# A helical minibinder against a putative phage repressor

A tryptophan on one of the target's strands stood out at this site, with binder side chains gathered against its broad ring. The target was a putative phage repressor from Hyphomicrobiales, and the binder a 75-residue minibinder.

Target sequence: MELEDVLTRIESRLAVVGLSAHAASLAARKPDAIRNLKRAVKSGDRRGVTTETLTALAPVLKTTAAWLLEGVGDPTPGNRVHVVGRIGAGAEIFPEFEQTPPEGLYEIEVPFPIATDAIAFQVEGDSMWPRYDPGDVIICWREGADAEEVVGWEAAVRTADGKRYLKRIQRGAKAGTFDLESHNAAPIRSVKIEWAAAIQGVVRAGQWRRR

Starting binder: MYYYYVPSKEEVEKLVEEYTELSKKYGIDKNYLKLFLDVASVILDSDTPEETAYDAYQALMPLYRRLKREVRKKQ

Computed backbone of the complex, before any changes:
């Protein structure tokens, strides 16, 4: 991480958002952060700026921490995501009847920034009501997670038989199996999970627009 | 109705500090660090709705568990 490059990126974003270094630092709850970085660059001090500080500054500067840190890609976070399918909150959805183009079913615009490489599913059914309503869109990380990583949390999963569920994930009775818990329905026990993803965000019906 | 637990910004900043230090110490893939930081920024953004912050926090925990597992493999 070159401190001068980080400072240059921060200064470019200050100009874009119309904030002084002082105002942006205060808004990030990191008083003097940018002033201290300017001092470090001028003096050649290698201590510089922490990732915690960049993570706090990024939303104030309408950018991402990763871009501030490395300068790769688009500085402006996206607010569009591909809906790649539907997910059953109370019903099974069989993938063989769902034709998905390489880009997904359609693209939506959401009212907040999302990280790159996200995917979305439209919620069907009401077994996870009132947490998830039919017509809501859940946003997940495309890479996914191991099933063990989502134990205790609500997640999108695909079972080994190809069905997709939005459920709370618990360990099953036997090693390598999981129980899928619902708010409004009986649990599905002893399944093998082929793919899992933590839910990065939920967009309520009416808060998203189809492009 | 359900009540959402949303961690304080200070709690999220502590997780970022720990994640960053462990990631550097054990040479964990920088792409996981970048992803963790981007998700944490969603929570730290004052404009993020409370439900969205809760969901982002839920996404941080699997990433944190993955880090801890990778660290154990290298010990």

Nothing here was measured in a laboratory; structures and binding effects alike were computed.

## The target's strands and nearby loops

We began with D55F, and modeling suggested that the binder gained affinity. In helix 3, Asp55 had formed a salt bridge with the target's Arg131 and touched Val202. Phenylalanine lay against both and added Tyr132, Ile199 and Gly201, so burying a ring probably outweighed the lost charge pair. This became the running best.

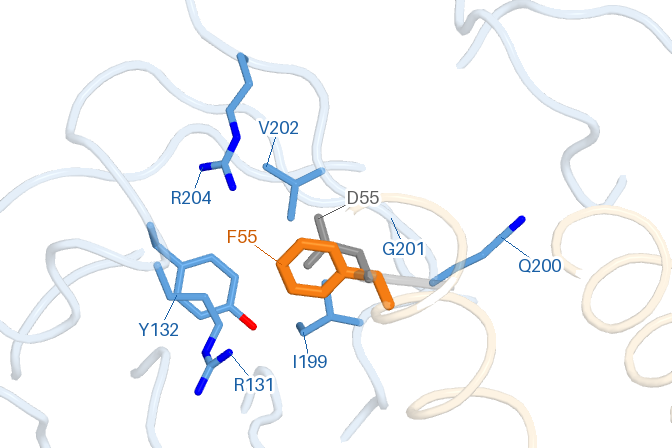
D55F beside target Arg131, Tyr132 and Val202, with the old side chain gray, the new one orange and target residues blue. Only one of the repeated predictions is pictured each time, with dashes for its possible hydrogen bonds; the description keeps to bonds found in a majority of the models.

Once K34F was added, predicted affinity was far lower. Lys34, in helix 2, had rested on the target's Val72 and Gly73. The variant could not be placed reliably, leaving no contacts to explain the drop, and it was set aside.

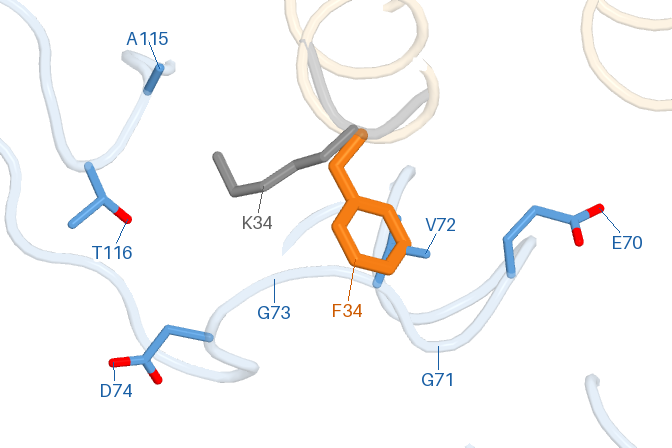
K34F overlaid on the earlier pose, near target Val72 and Gly73.

With P62K, the modeled association deteriorated sharply. Pro62, in helix 3, had nestled against the target's Glu149 and Val150, whereas lysine gave no dependable pose. Perhaps the long side chain lacked room, despite the acid nearby. Proline stayed.

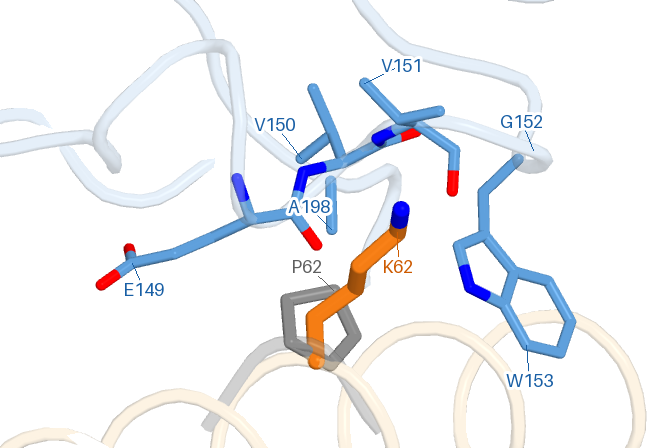
P62K overlaid on the earlier pose, near target Glu149 and Val150.

Next door, M61H left predicted binding about as it was. Histidine leaned on the target's Trp153, our opening tryptophan, just as methionine had. Elsewhere, binder Glu13 gained a salt bridge to target Arg29, and binder Tyr54 a hydrogen bond to target Arg131, without evident benefit. We kept methionine.

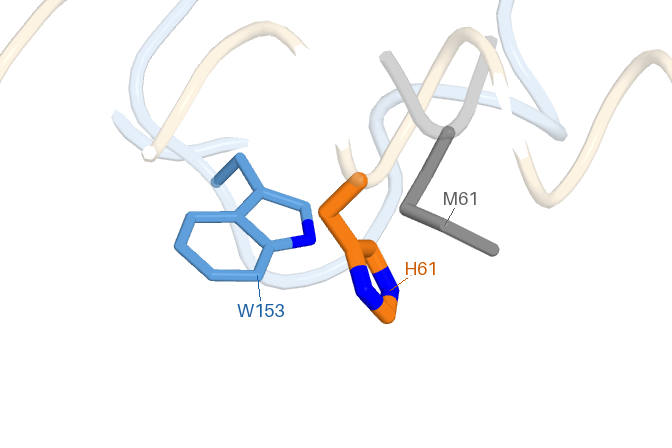
M61H beside target Trp153.

For K34N+T52W, modeling suggested a large loss of affinity. The binder sat differently: Asn34 only grazed target Thr51, away from Val72 and Gly73, while position 52 in helix 3 exchanged a faint touch on target Phe112 for packing against Pro59. Neither edit could be blamed alone, and neither was kept.

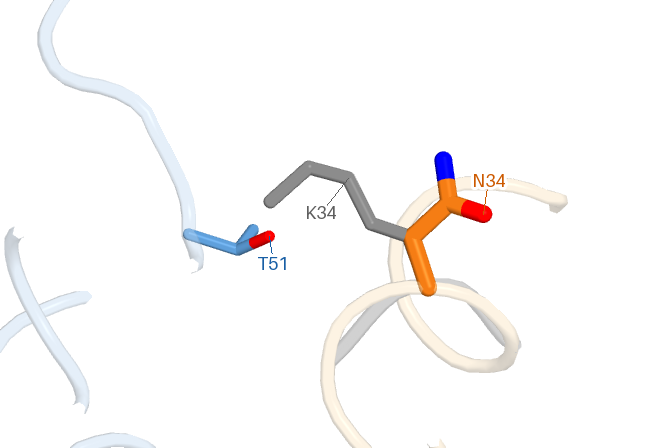
K34N near target Thr51, with the old binder overlaid on the new pose.

## The acidic loop and the contacts of helix 2

Once Y4M+R66H was in place, computed affinity was much lower. The binder's loop residue Tyr4 had merely brushed target Arg131, but Arg66 in helix 3 had paired with target Glu149 and hydrogen-bonded to the Gly144 backbone. Shorter, mostly neutral histidine might not manage that, although with paired edits and no trustworthy pose, the cause remained open. The running best stood.

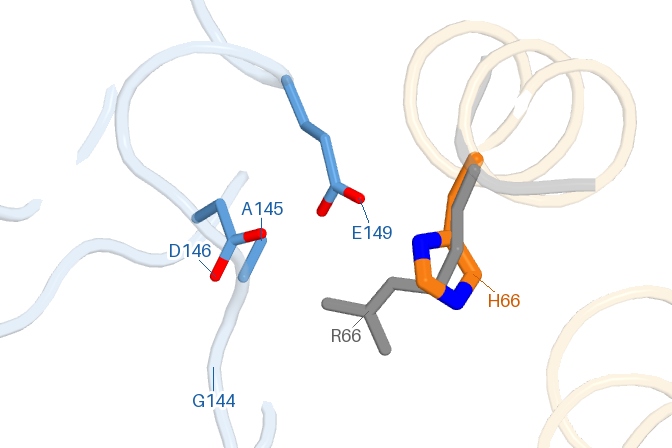
R66H overlaid on the earlier pose, near target Gly144 and Glu149.

With D38E, association appeared far poorer in the model. Asp38, in helix 2, had only skimmed the target's Thr64, Ala66 and Ile114, yet an extra methylene left no convincing pose. Those light contacts did not explain it. Aspartate stayed.

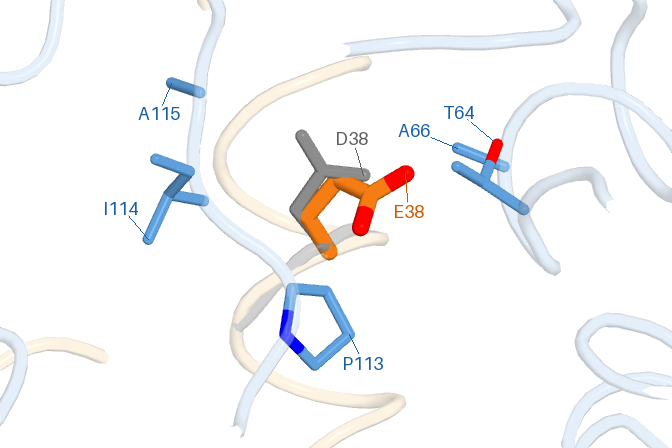
D38E overlaid on the earlier pose, near target Thr64, Ala66 and Ile114.

The pair Y2W+V39A strengthened predicted binding. In the binder's opening loop, Tyr2 had packed against target Pro130, whereas tryptophan only brushed Pro130 and Arg131. In helix 2, Val39 had scarcely reached target Gln200, but alanine settled on Trp141. Binder Leu37 and Ser41 also gained contact with target Thr51 and Pro59, respectively. A smaller side chain may have let the helix sit closer, though neither edit was isolated. Both joined the running best.

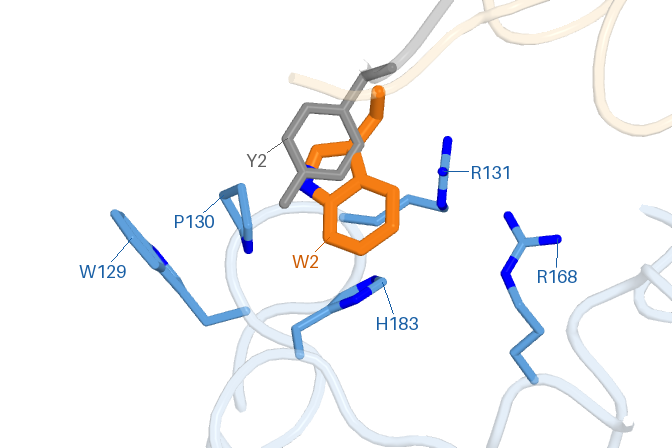
Y2W near target Pro130 and Arg131.

Upon A59M, modeling suggested that the binder roughly retained its affinity. Ala59, in helix 3, had touched the target's Trp141 and Gln200; methionine kept only Gln200, and the pose shifted. Binder Lys9 and Glu13 traded target Arg29 and Lys30 for Glu52 and Thr51, while binder Val16 lost its contact with Thr51. Gains and losses may have canceled, and alanine remained.

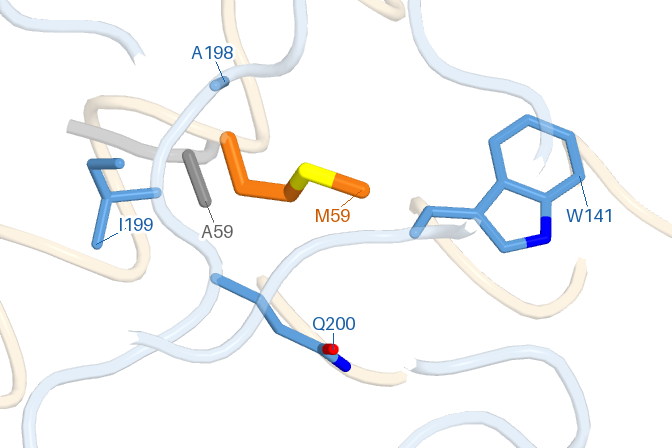
A59M near target Trp141 and Gln200.

## The target's helices and charged surfaces

Once K9Y+D45Y was in the sequence, expected affinity was lower. Tyr9, in helix 1, lay against target Arg29 as lysine had. In a binder loop, Tyr45 kept target Pro59 and added Val60, and binder Glu17 gained a backbone hydrogen bond with target Glu52. The added contacts did not account for the decline, and the pair was dropped.

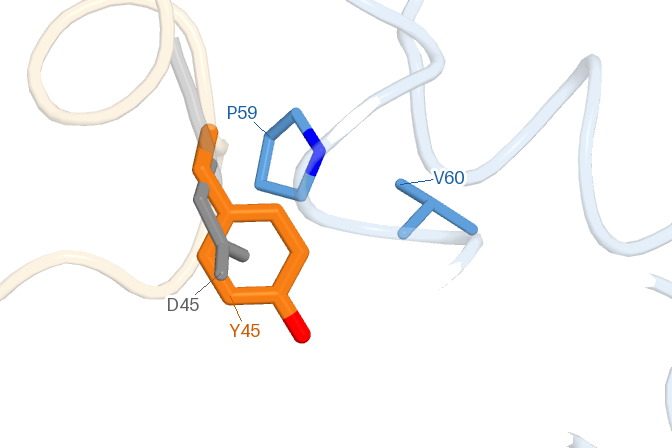
D45Y beside target Pro59 and Val60.

With R69E, the predicted association fell away steeply. Arg69, in helix 3, had formed salt bridges with the target's Asp146 and Glu149, and its replacement yielded no reliable pose. An acid facing those acids was probably repelled. We kept arginine.

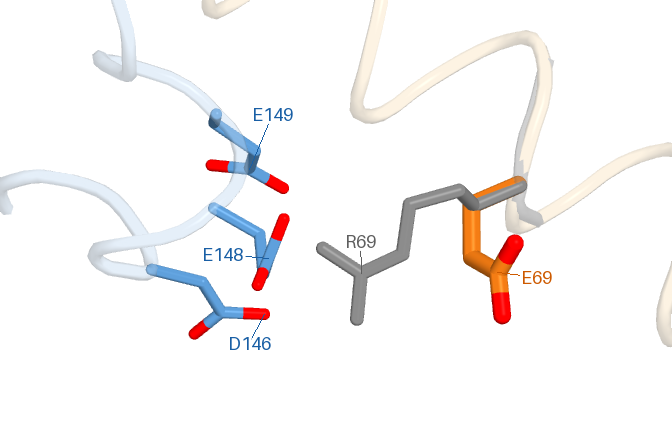
R69E overlaid on the earlier pose, near target Asp146 and Glu149.

K34F, now tried on the design carrying Y2W+V39A, strengthened computed binding and entered the running best. Here Lys34 had rested on target Ala66, and phenylalanine spread across Ala66, Glu70 and Val72. Binder Lys30 gained contact with target Glu70 and binder Gln58 a hydrogen bond to the target's Glu154 backbone, while binder Arg66 lost its bond to Gly144. The same edit had fared badly earlier, so the intervening pair may have positioned helix 2 to accept a ring.

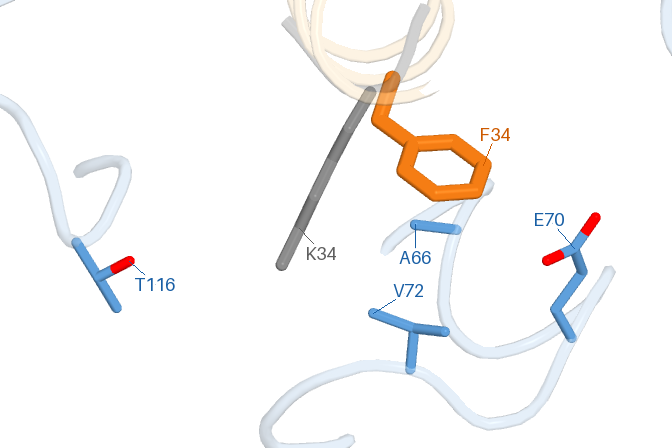
K34F beside target Ala66, Glu70 and Val72.

## Helix 3 and the binder's opening loop

For L63M+R66V, both in helix 3, modeling indicated that the binder lost affinity. Leu63 had lain against target Trp141, but methionine found no lasting partner. Valine gave up the arginine's salt bridges to target Glu143 and Glu149 and just grazed Arg131. Either loss could have mattered, and neither edit went forward.

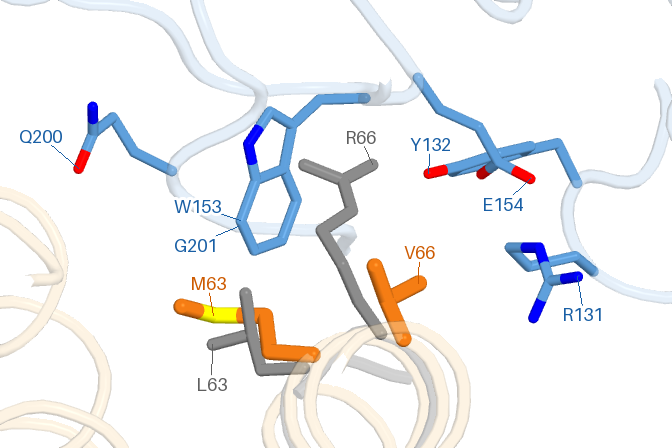
L63M+R66V near target Arg131, Trp153 and Gln200, with the old binder overlaid on the new pose.

Once W2E was introduced, predicted affinity was essentially unchanged. Trp2 had hardly met target Arg131, and glutamate made no consistent contact, suggesting that this position contributed little. Tryptophan stayed.

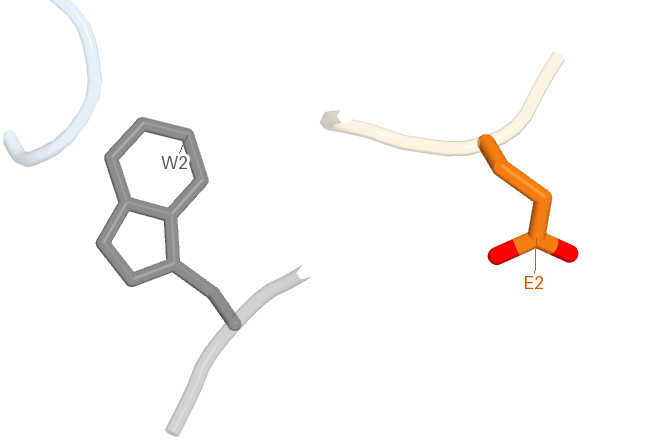
W2E, with the old binder overlaid on the new pose and no target residue close enough to draw.

With F55Y+P62V, the modeled association worsened greatly. The binder adopted another pose, in which Tyr55 met target Pro113 instead of the patch around Tyr132, and Val62 met target Ala66 and Glu70 instead of Glu149 and Val150. The added hydroxyl, the branched valine or both may have fitted poorly. The running best was unchanged.

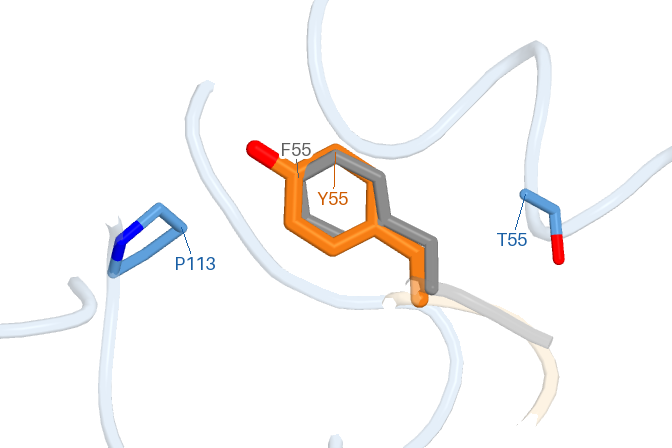
F55Y near target Thr55 and Pro113, with the old binder overlaid on the new pose.

## The whole interface

The best design in the series carried Y2W+K34F+V39A+D55F. It ranked far above the start, with a confidently predicted interface.

Final binder: MWYYYVPSKEEVEKLVEEYTELSKKYGIDKNYLFLFLDAASVILDSDTPEETAYFAYQALMPLYRRLKREVRKKQ

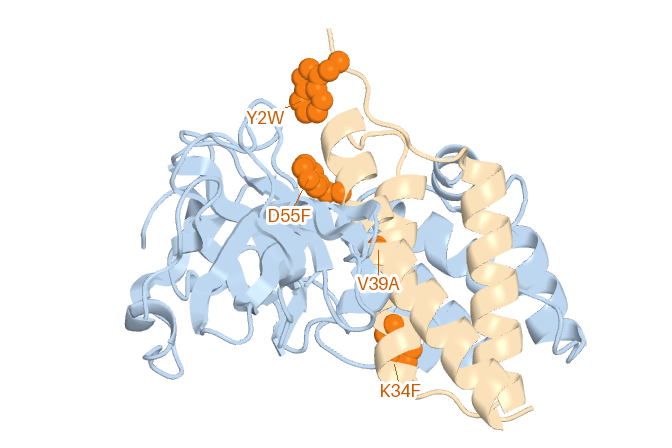
The final complex, with the target pale blue, the binder pale orange and side chains that differ from the start as orange spheres.

So what did this target want? The predictions favored a binder whose helix 3 offered phenylalanine at 55 to the target patch around Tyr132 and Val202, compact proline at 62, and arginines at 66 and 69 facing the target's acidic stretch around Glu149. Binder Tyr57, Gln58 and Met61 covered target Trp153, with histidine tolerated at 61, while binder Leu35, Ala59 and Leu63 gave target Trp141 nonpolar company.

On helix 2, the predictions favored aspartate over glutamate at 38, and phenylalanine at 34 only once Ala39 and Trp2 were present. They argued against reversing the charge at 69 or placing lysine at 62 and, less certainly because those edits came in pairs, against removing Arg66 or putting tyrosine at 9, 45 or 55.